Nanobody variants against a DUF309 domain-containing protein

The target was an archaeal DUF309 domain-containing protein.

Target sequence: MKWDSELWKNNQGYLFGIDLYNFHYYWEAHEAWEGLWIASVRNSSEHRFLQGLIKLGAALLKIRMAEYEIQDLIGARNLASSGIDLLSKVGIDQFMGLEIPKFLESYQDFVNPIYDNQIPVIDRKTPRIKLMI

Starting nanobody, numbered sequentially along the chain: QVQLQESGGGLVQPGGSLRLSCSASGSDFSELLMGWYRQALGKQRELVANIFPRGVADYIDSVKGRFTISRDNAKNMVYLQMNSLKPEDTAVYFCNAKEIPGRGSLSLDQYWGQGTQVTVSS

Modelled complex:
């Protein structure tokens, strides 16, 4: 089912995924975005953007799981690095309401401790996705 | 610290309507997951409906099509429009707010209003 990124303000699945991500429901955010991602044109800005968001959320899920199993930091690093790379390659600074460079700076600062085998705490200070109207 | 105040409960005949209101203060309302729960006499409190910051709502099956939850983020208000009321809807209705905890925790912080009685009876 095709969708239009310029109409993102009316895309319920996209917006619901943002709310889920911001409430730390990272698995559910992935589910909300997956259909949009699958329906996007391969190698489009839309495809990179959604794949990146999904990976960045999955990295945070792995970080939370690392409190139980430290080996999950390996997956967290891979997902975070890949998601950051995908978003940096969207090619448009403000895409679907997200100011990508500002978000990536905050996200990277938050996750950087995982590269030193430290587990950042996911709480109210965890960078949120803020959509600009 | 979120403070919630409900209003709009009362006595109504079957088939009637009521609109519950809940005002919130003490935190950024636009970041809250808002909801209505109800507790019938002798029963456990159950979810009725919730609404995410950007307006996606979810309902239990028994109220779908009859109840509508909405929010006004500019006024820090959440509403529950209850139509086609049935005797089984009789309960104390509670406004609920959930937010991300300020300290590391796996659970959301929850806040409750005092409750408002809804009685559906002939």
């Amino acid at each position: 089912m095709k969708w239009d990124s310029e109409l993102w303000k009316n895309n319920q699945g996209y917006l619901f995924g943002i709310d889920l991500y911001n409430f730390h429901y990272y698995w559910e955010a992935h589910e909300a975005w997956e259909g949009l991602w699958i329906a996007s044109v391969r190698n489009s800005s839309e495809h990179r953007f959604l794949q990146g968001l999904i990976k960045l959320g999955a990295a945070l899920l792995k970080i939370r799981m690392a409190e139980y199993e430290i080996q999950d930091l390996i997956g967290a690093r891979n997902l975070a690095s890949s998601g950051i790379d995908l978003l940096s390659k969207v090619g448009i600074d403000q895409f679907m309401g997200l100011e990508i460079p500002k978000f990536l700076e905050s996200y990277q600062d938050f996750v950087n401790p995982i590269y030193d085998n430290q587990i950042p705490v996911i709480d109210r200070k965890t960078p949120r996705i803020k959509l600009m109207i | 610290q979120v403070q919630l105040q409900e209003s709009g409960g009362g006595l109504v005949q079957p088939g009637g309507s009521l609109r519950l209101s809940c005002s919130a203060s003490g935190s950024d309302f636009s970041e809250l997951l808002m909801g209505w729960y109800r507790q019938a006499l002798g029963k456990q409190r159950e979810l009725v409906a919730n609404i995410f910051p950007r307006g996606v709502a979810d309902y239990i099956d028994s109220v779908k099509g009859r109840f509508t939850i909405s929010r006004d983020n500019a006024k820090n208000m959440v509403y529950l429009q209850m139509n086609s009321l049935k005797p089984e809807d009789t309960a104390v209705y509670f406004c609920n707010a959930k937010e991300i905890p300020g300290r590391g925790s796996l659970s959301l912080d929850q806040y409750w209003g005092q409750g408002t009685q809804v009685t559906v009876s002939s």

All structures and binding effects described here were predicted by computation, not measured in the laboratory.

L108F, in CDR3, was predicted to bind much more weakly than the starting design. The leucine had rested against the target's F23, whereas the variant could not be placed reliably on the target. Phenylalanine is also hydrophobic, but its broad, rigid ring may not have fitted the same space.

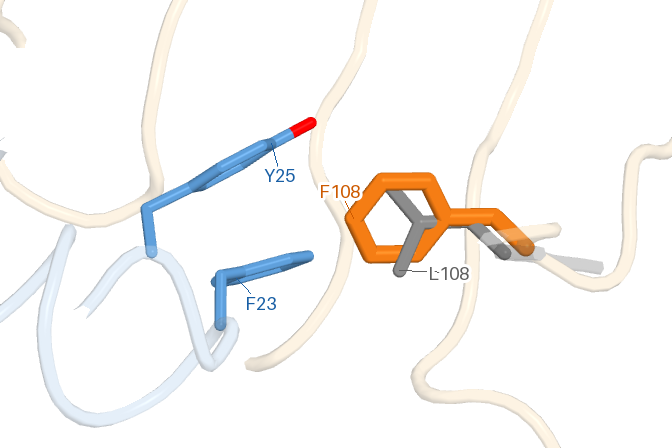
L108F near target F23 and Y25, with the old side chain in gray, the new one in orange and target residues in blue. Only one of the repeated predictions is pictured each time, with dashes for its possible hydrogen bonds; a bond that most other predictions lack is treated as absent in the text.

P101D+L106Y, both in CDR3, left predicted binding about the same. The tyrosine turned slight contact with target R64 and Y68 into packing against R64 and E67, with a hydrogen bond to E67. The aspartate only grazed target R124, losing the backbone hydrogen bond that P101 had made. Gain and loss may have cancelled, and neither swap was kept.

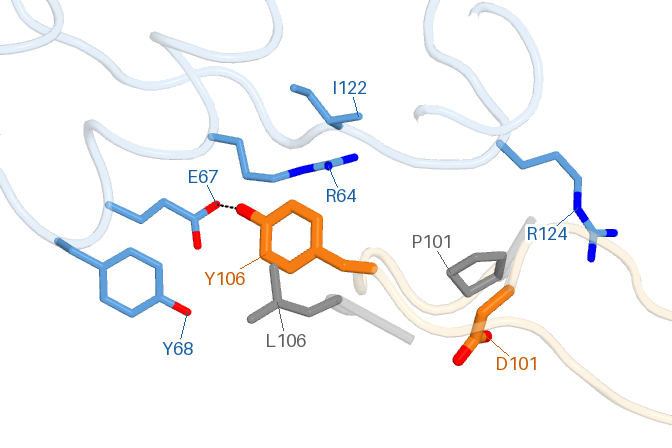
P101D+L106Y with target R64, E67, Y68, I122 and R124.

With E31L, in CDR1, the predicted effect was negative. The glutamate had lain against target R128 and formed a salt bridge with it, which leucine cannot do. No dependable binding arrangement emerged, however, so the setback could not be pinned on the missing charge.

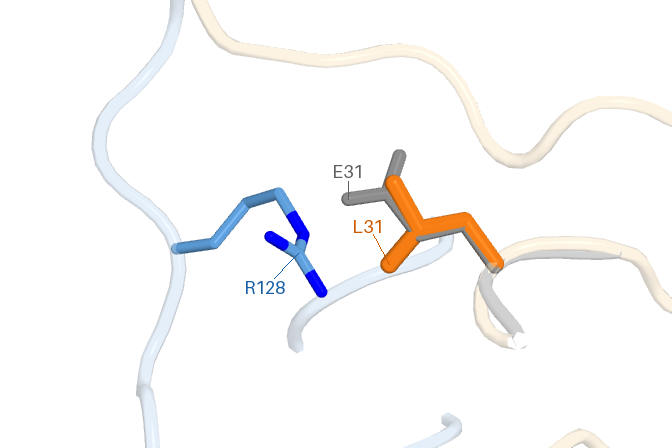
E31L beside target R128, overlaid on the earlier design's pose.

V56I, in CDR2, gave a far poorer predicted binder. The valine had contacted target F16, and with isoleucine the nanobody's position became uncertain. The contacts did not explain so large an effect from one added methylene group.

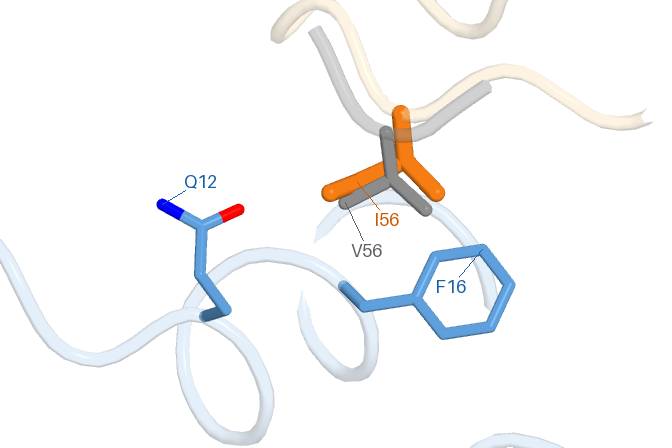
V56I near target Q12 and F16.

S105K, in CDR3, sharply reduced predicted binding. The serine had no consistent contact with the target, and the variant yielded no trustworthy complex. Lysine might have disturbed the loop's shape or sat poorly with nearby positive charges, but the contacts offered no explanation.

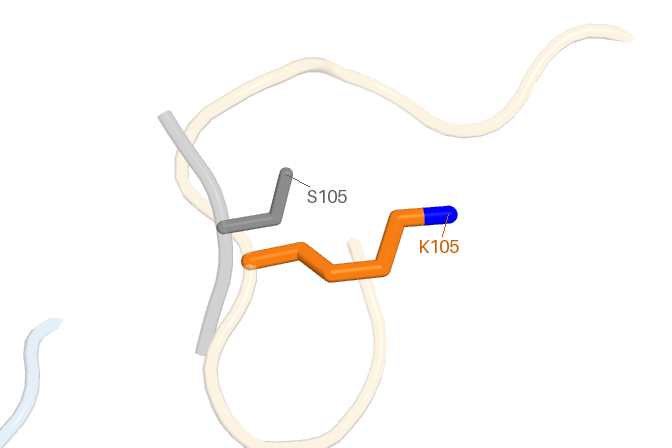
S105K, with no target residue close enough to be drawn.

F52W, in CDR2, was predicted to bind much more tightly. The phenylalanine had packed against target F16, D19 and L20, and tryptophan retained those partners while also reaching F23 and Y25. Its larger ring system probably covered this mostly hydrophobic, helical patch more fully. Although the nanobody's I100 lost contact with target D123, this variant became the working design.

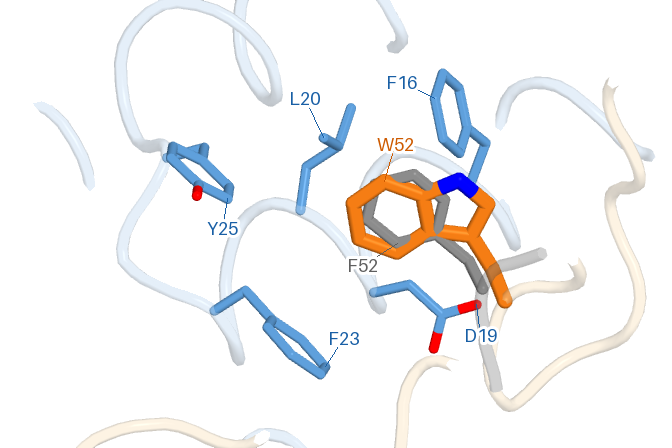
F52W with target F16, D19, L20, F23 and Y25.

D109S, in CDR3, was predicted to be very harmful relative to the new working design. The aspartate had formed a salt bridge with target R124, which the short, neutral serine hardly reached. This suggested that the charge pair helped hold CDR3 against that target loop.

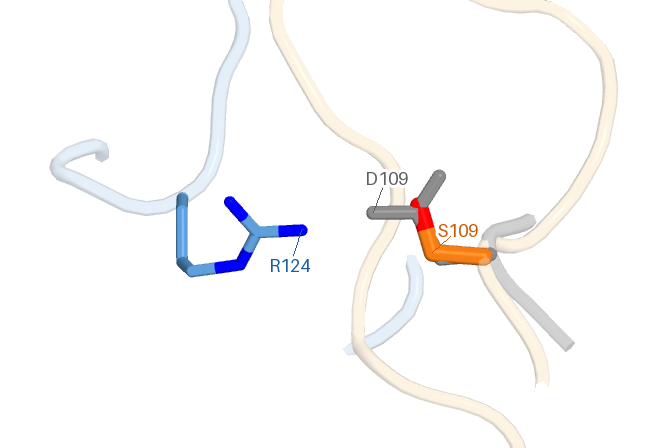
D109S beside target R124.

For R54H, in CDR2, the predicted effect was strongly negative. The arginine had lain along target L15, I18 and D19, making both a salt bridge and a backbone hydrogen bond with D19. The histidine variant had no well-defined placement. Its compact, polar ring may have been a poor substitute for the hydrocarbon stem of arginine beside L15 and I18.

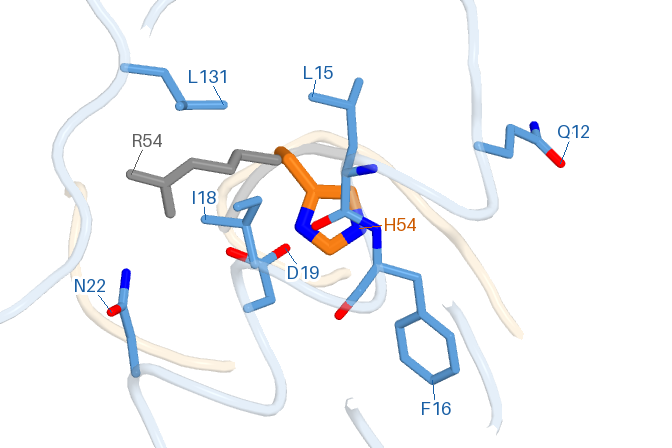
R54H overlaid on the earlier design's pose, near target L15, F16, I18 and D19.

E31R made the nanobody a much poorer predicted binder. In this working design, E31 only brushed target N22, F23 and R128, so there was little direct contact to lose. The variant could not be positioned with confidence, possibly because it brought a positive charge close to R128.

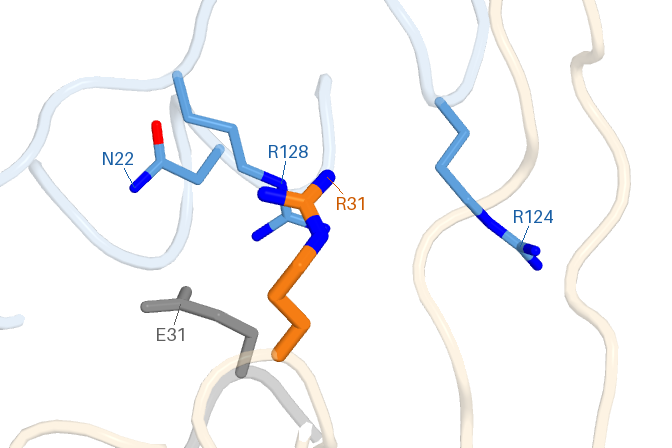
E31R overlaid on the earlier design's pose, near target N22, R124 and R128.

G102V, in CDR3, improved predicted binding. The glycine had made only marginal contact with target D123 and R124, while the valine settled against R124. A small hydrophobic side chain plausibly suited the nonpolar stem of that arginine, and it may also have stiffened the loop. The swap joined F52W in the working design.

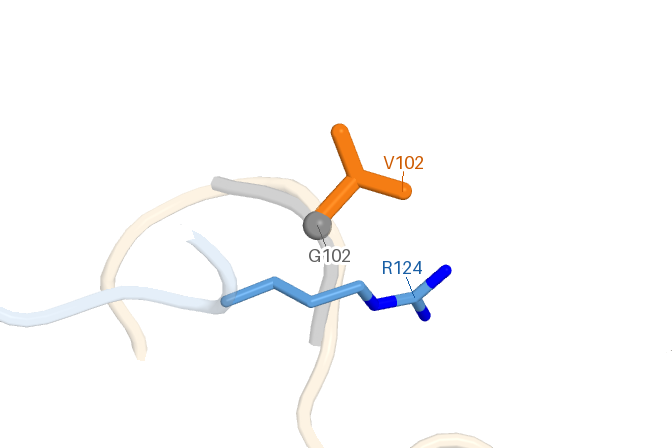
G102V beside target R124.

R54K+S105T was predicted to bind far more weakly. R54 had been engaged with target L15, I18 and D19, whereas S105 had no stable partner, and the variant gave no reliable complex to compare. Retaining a positive charge at position 54 did not protect this combination, but either swap could have been responsible.

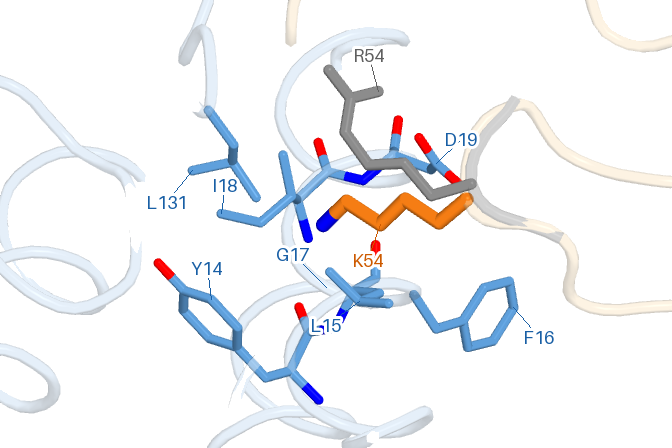
R54K overlaid on the earlier design's pose, near target L15, F16, I18 and D19.

With L33Y, in CDR1, predicted binding was greatly reduced. Like the leucine, the tyrosine contacted target F23, but the nanobody shifted on the target. In CDR3, E99 lost its packing against target R124, and I100 lost its backbone hydrogen bond to the same residue. The bulkier ring apparently stayed on F23 at the cost of displacing its neighbors.

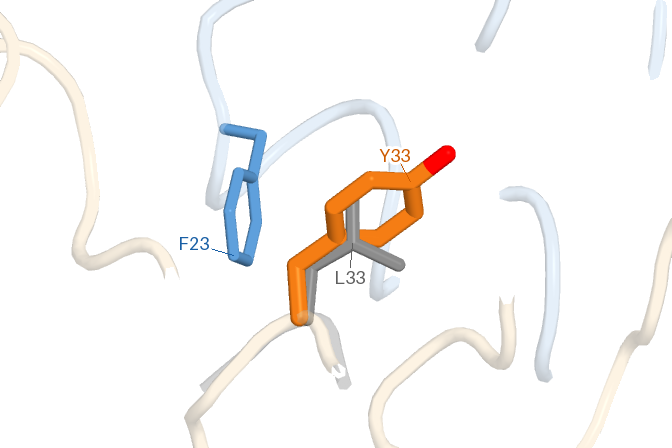
L33Y beside target F23.

R54L+V56R, both in CDR2, produced a better predicted binder. L54 gave up the salt bridge with target D19 but preserved the backbone hydrogen bond and the contacts with L15, I18 and D19. R56 lay against target F16, as the valine had, and the nanobody's P101 regained its backbone hydrogen bond with target R124. Leucine may have suited the hydrophobic L15 and I18, and arginine can interact favorably with an aromatic ring, but neither swap was tried alone. Both entered the working design, whose predicted gain showed that the D19 salt bridge was dispensable in this combination.

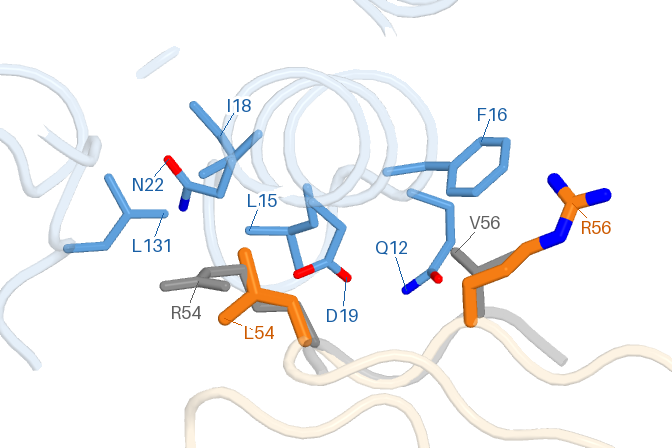
R54L+V56R near target L15, F16, I18 and D19.

W52Y was predicted to be harmful. The tyrosine still met target F16, D19 and F23, but it lost the tryptophan's contacts with L20 and Y25. Together with the earlier comparison to phenylalanine, this suggested that a single ring was too small to span the patch. W52 stayed.

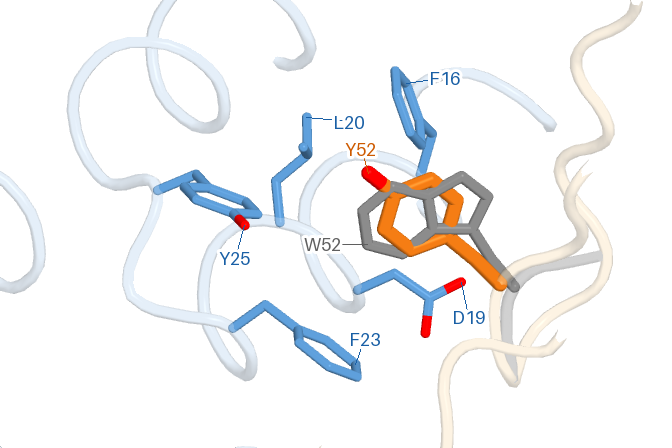
W52Y with target F16, D19, L20, F23 and Y25.

L32Q, in CDR1, left predicted binding essentially unchanged. Leucine and glutamine each only skimmed target F23, so the change in polarity probably had little to act on. The swap was not adopted.

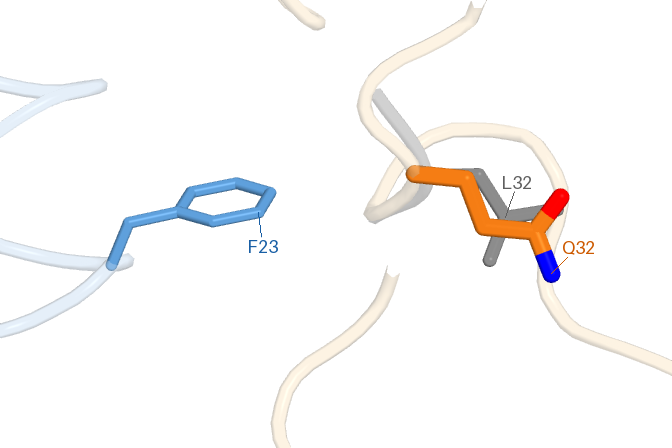
L32Q near target F23.

E31V was predicted to be harmless, with no clear gain. In this working design, E31 again formed its salt bridge with target R128. Valine kept the contact without the charge pair, while the nanobody's V102 lost its packing against target R124. The salt bridge therefore seemed optional here. Leucine had fared worse in the starting design, which could have reflected either its shape or the different background. E31 was retained.

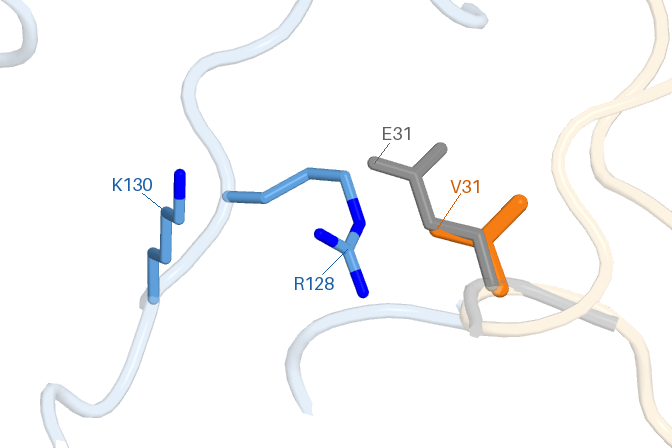
E31V near target R128 and K130.

The best design overall carried F52W+R54L+V56R+G102V. It was a far better predicted binder than the starting nanobody, and its interface was modelled with confidence.

Final sequence: QVQLQESGGGLVQPGGSLRLSCSASGSDFSELLMGWYRQALGKQRELVANIWPLGRADYIDSVKGRFTISRDNAKNMVYLQMNSLKPEDTAVYFCNAKEIPVRGSLSLDQYWGQGTQVTVSS

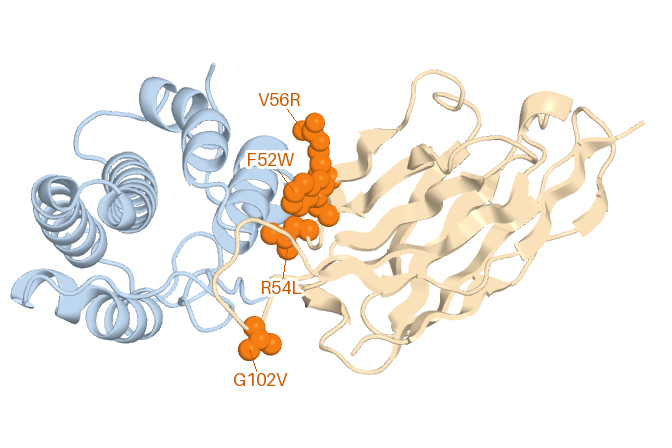
The final complex, with the target in pale blue, the nanobody in pale orange and the side chains that differ from the start as orange spheres.

Taken together, the predictions favored a binder that covered the target's helical face from L15 to F23 with largely hydrophobic side chains. Tryptophan at nanobody position 52 gave the largest gain, reaching across target F16, D19, L20, F23 and Y25 more fully than phenylalanine or tyrosine. Beside it, P53 met target D19 and F23, and L54 and R56 were favored as a pair against L15, I18, D19 and F16. Around target F23, the predictions preferred leucine at nanobody positions 33 and 108 to the aromatic replacements tried.

The other anchor was the target's R124, where the favored design combined charge pairing, backbone hydrogen bonds and nonpolar contact. The nanobody's E99 and D109 supplied the salt bridges, with the acid at 109 directly supported by a variant. I100 and P101 supplied the backbone hydrogen bonds, and V102 added a small hydrophobic side chain. At the margins, position 32 tolerated glutamine, and position 31 accepted glutamate or valine facing target R128.

The predictions argued against arginine at nanobody position 31, histidine at 54 and serine at 109, as well as extra bulk at 33 or 108. E31L, V56I, S105K and the pair R54K+S105T were also disfavored in the designs where they were tried, for reasons the contacts left unresolved.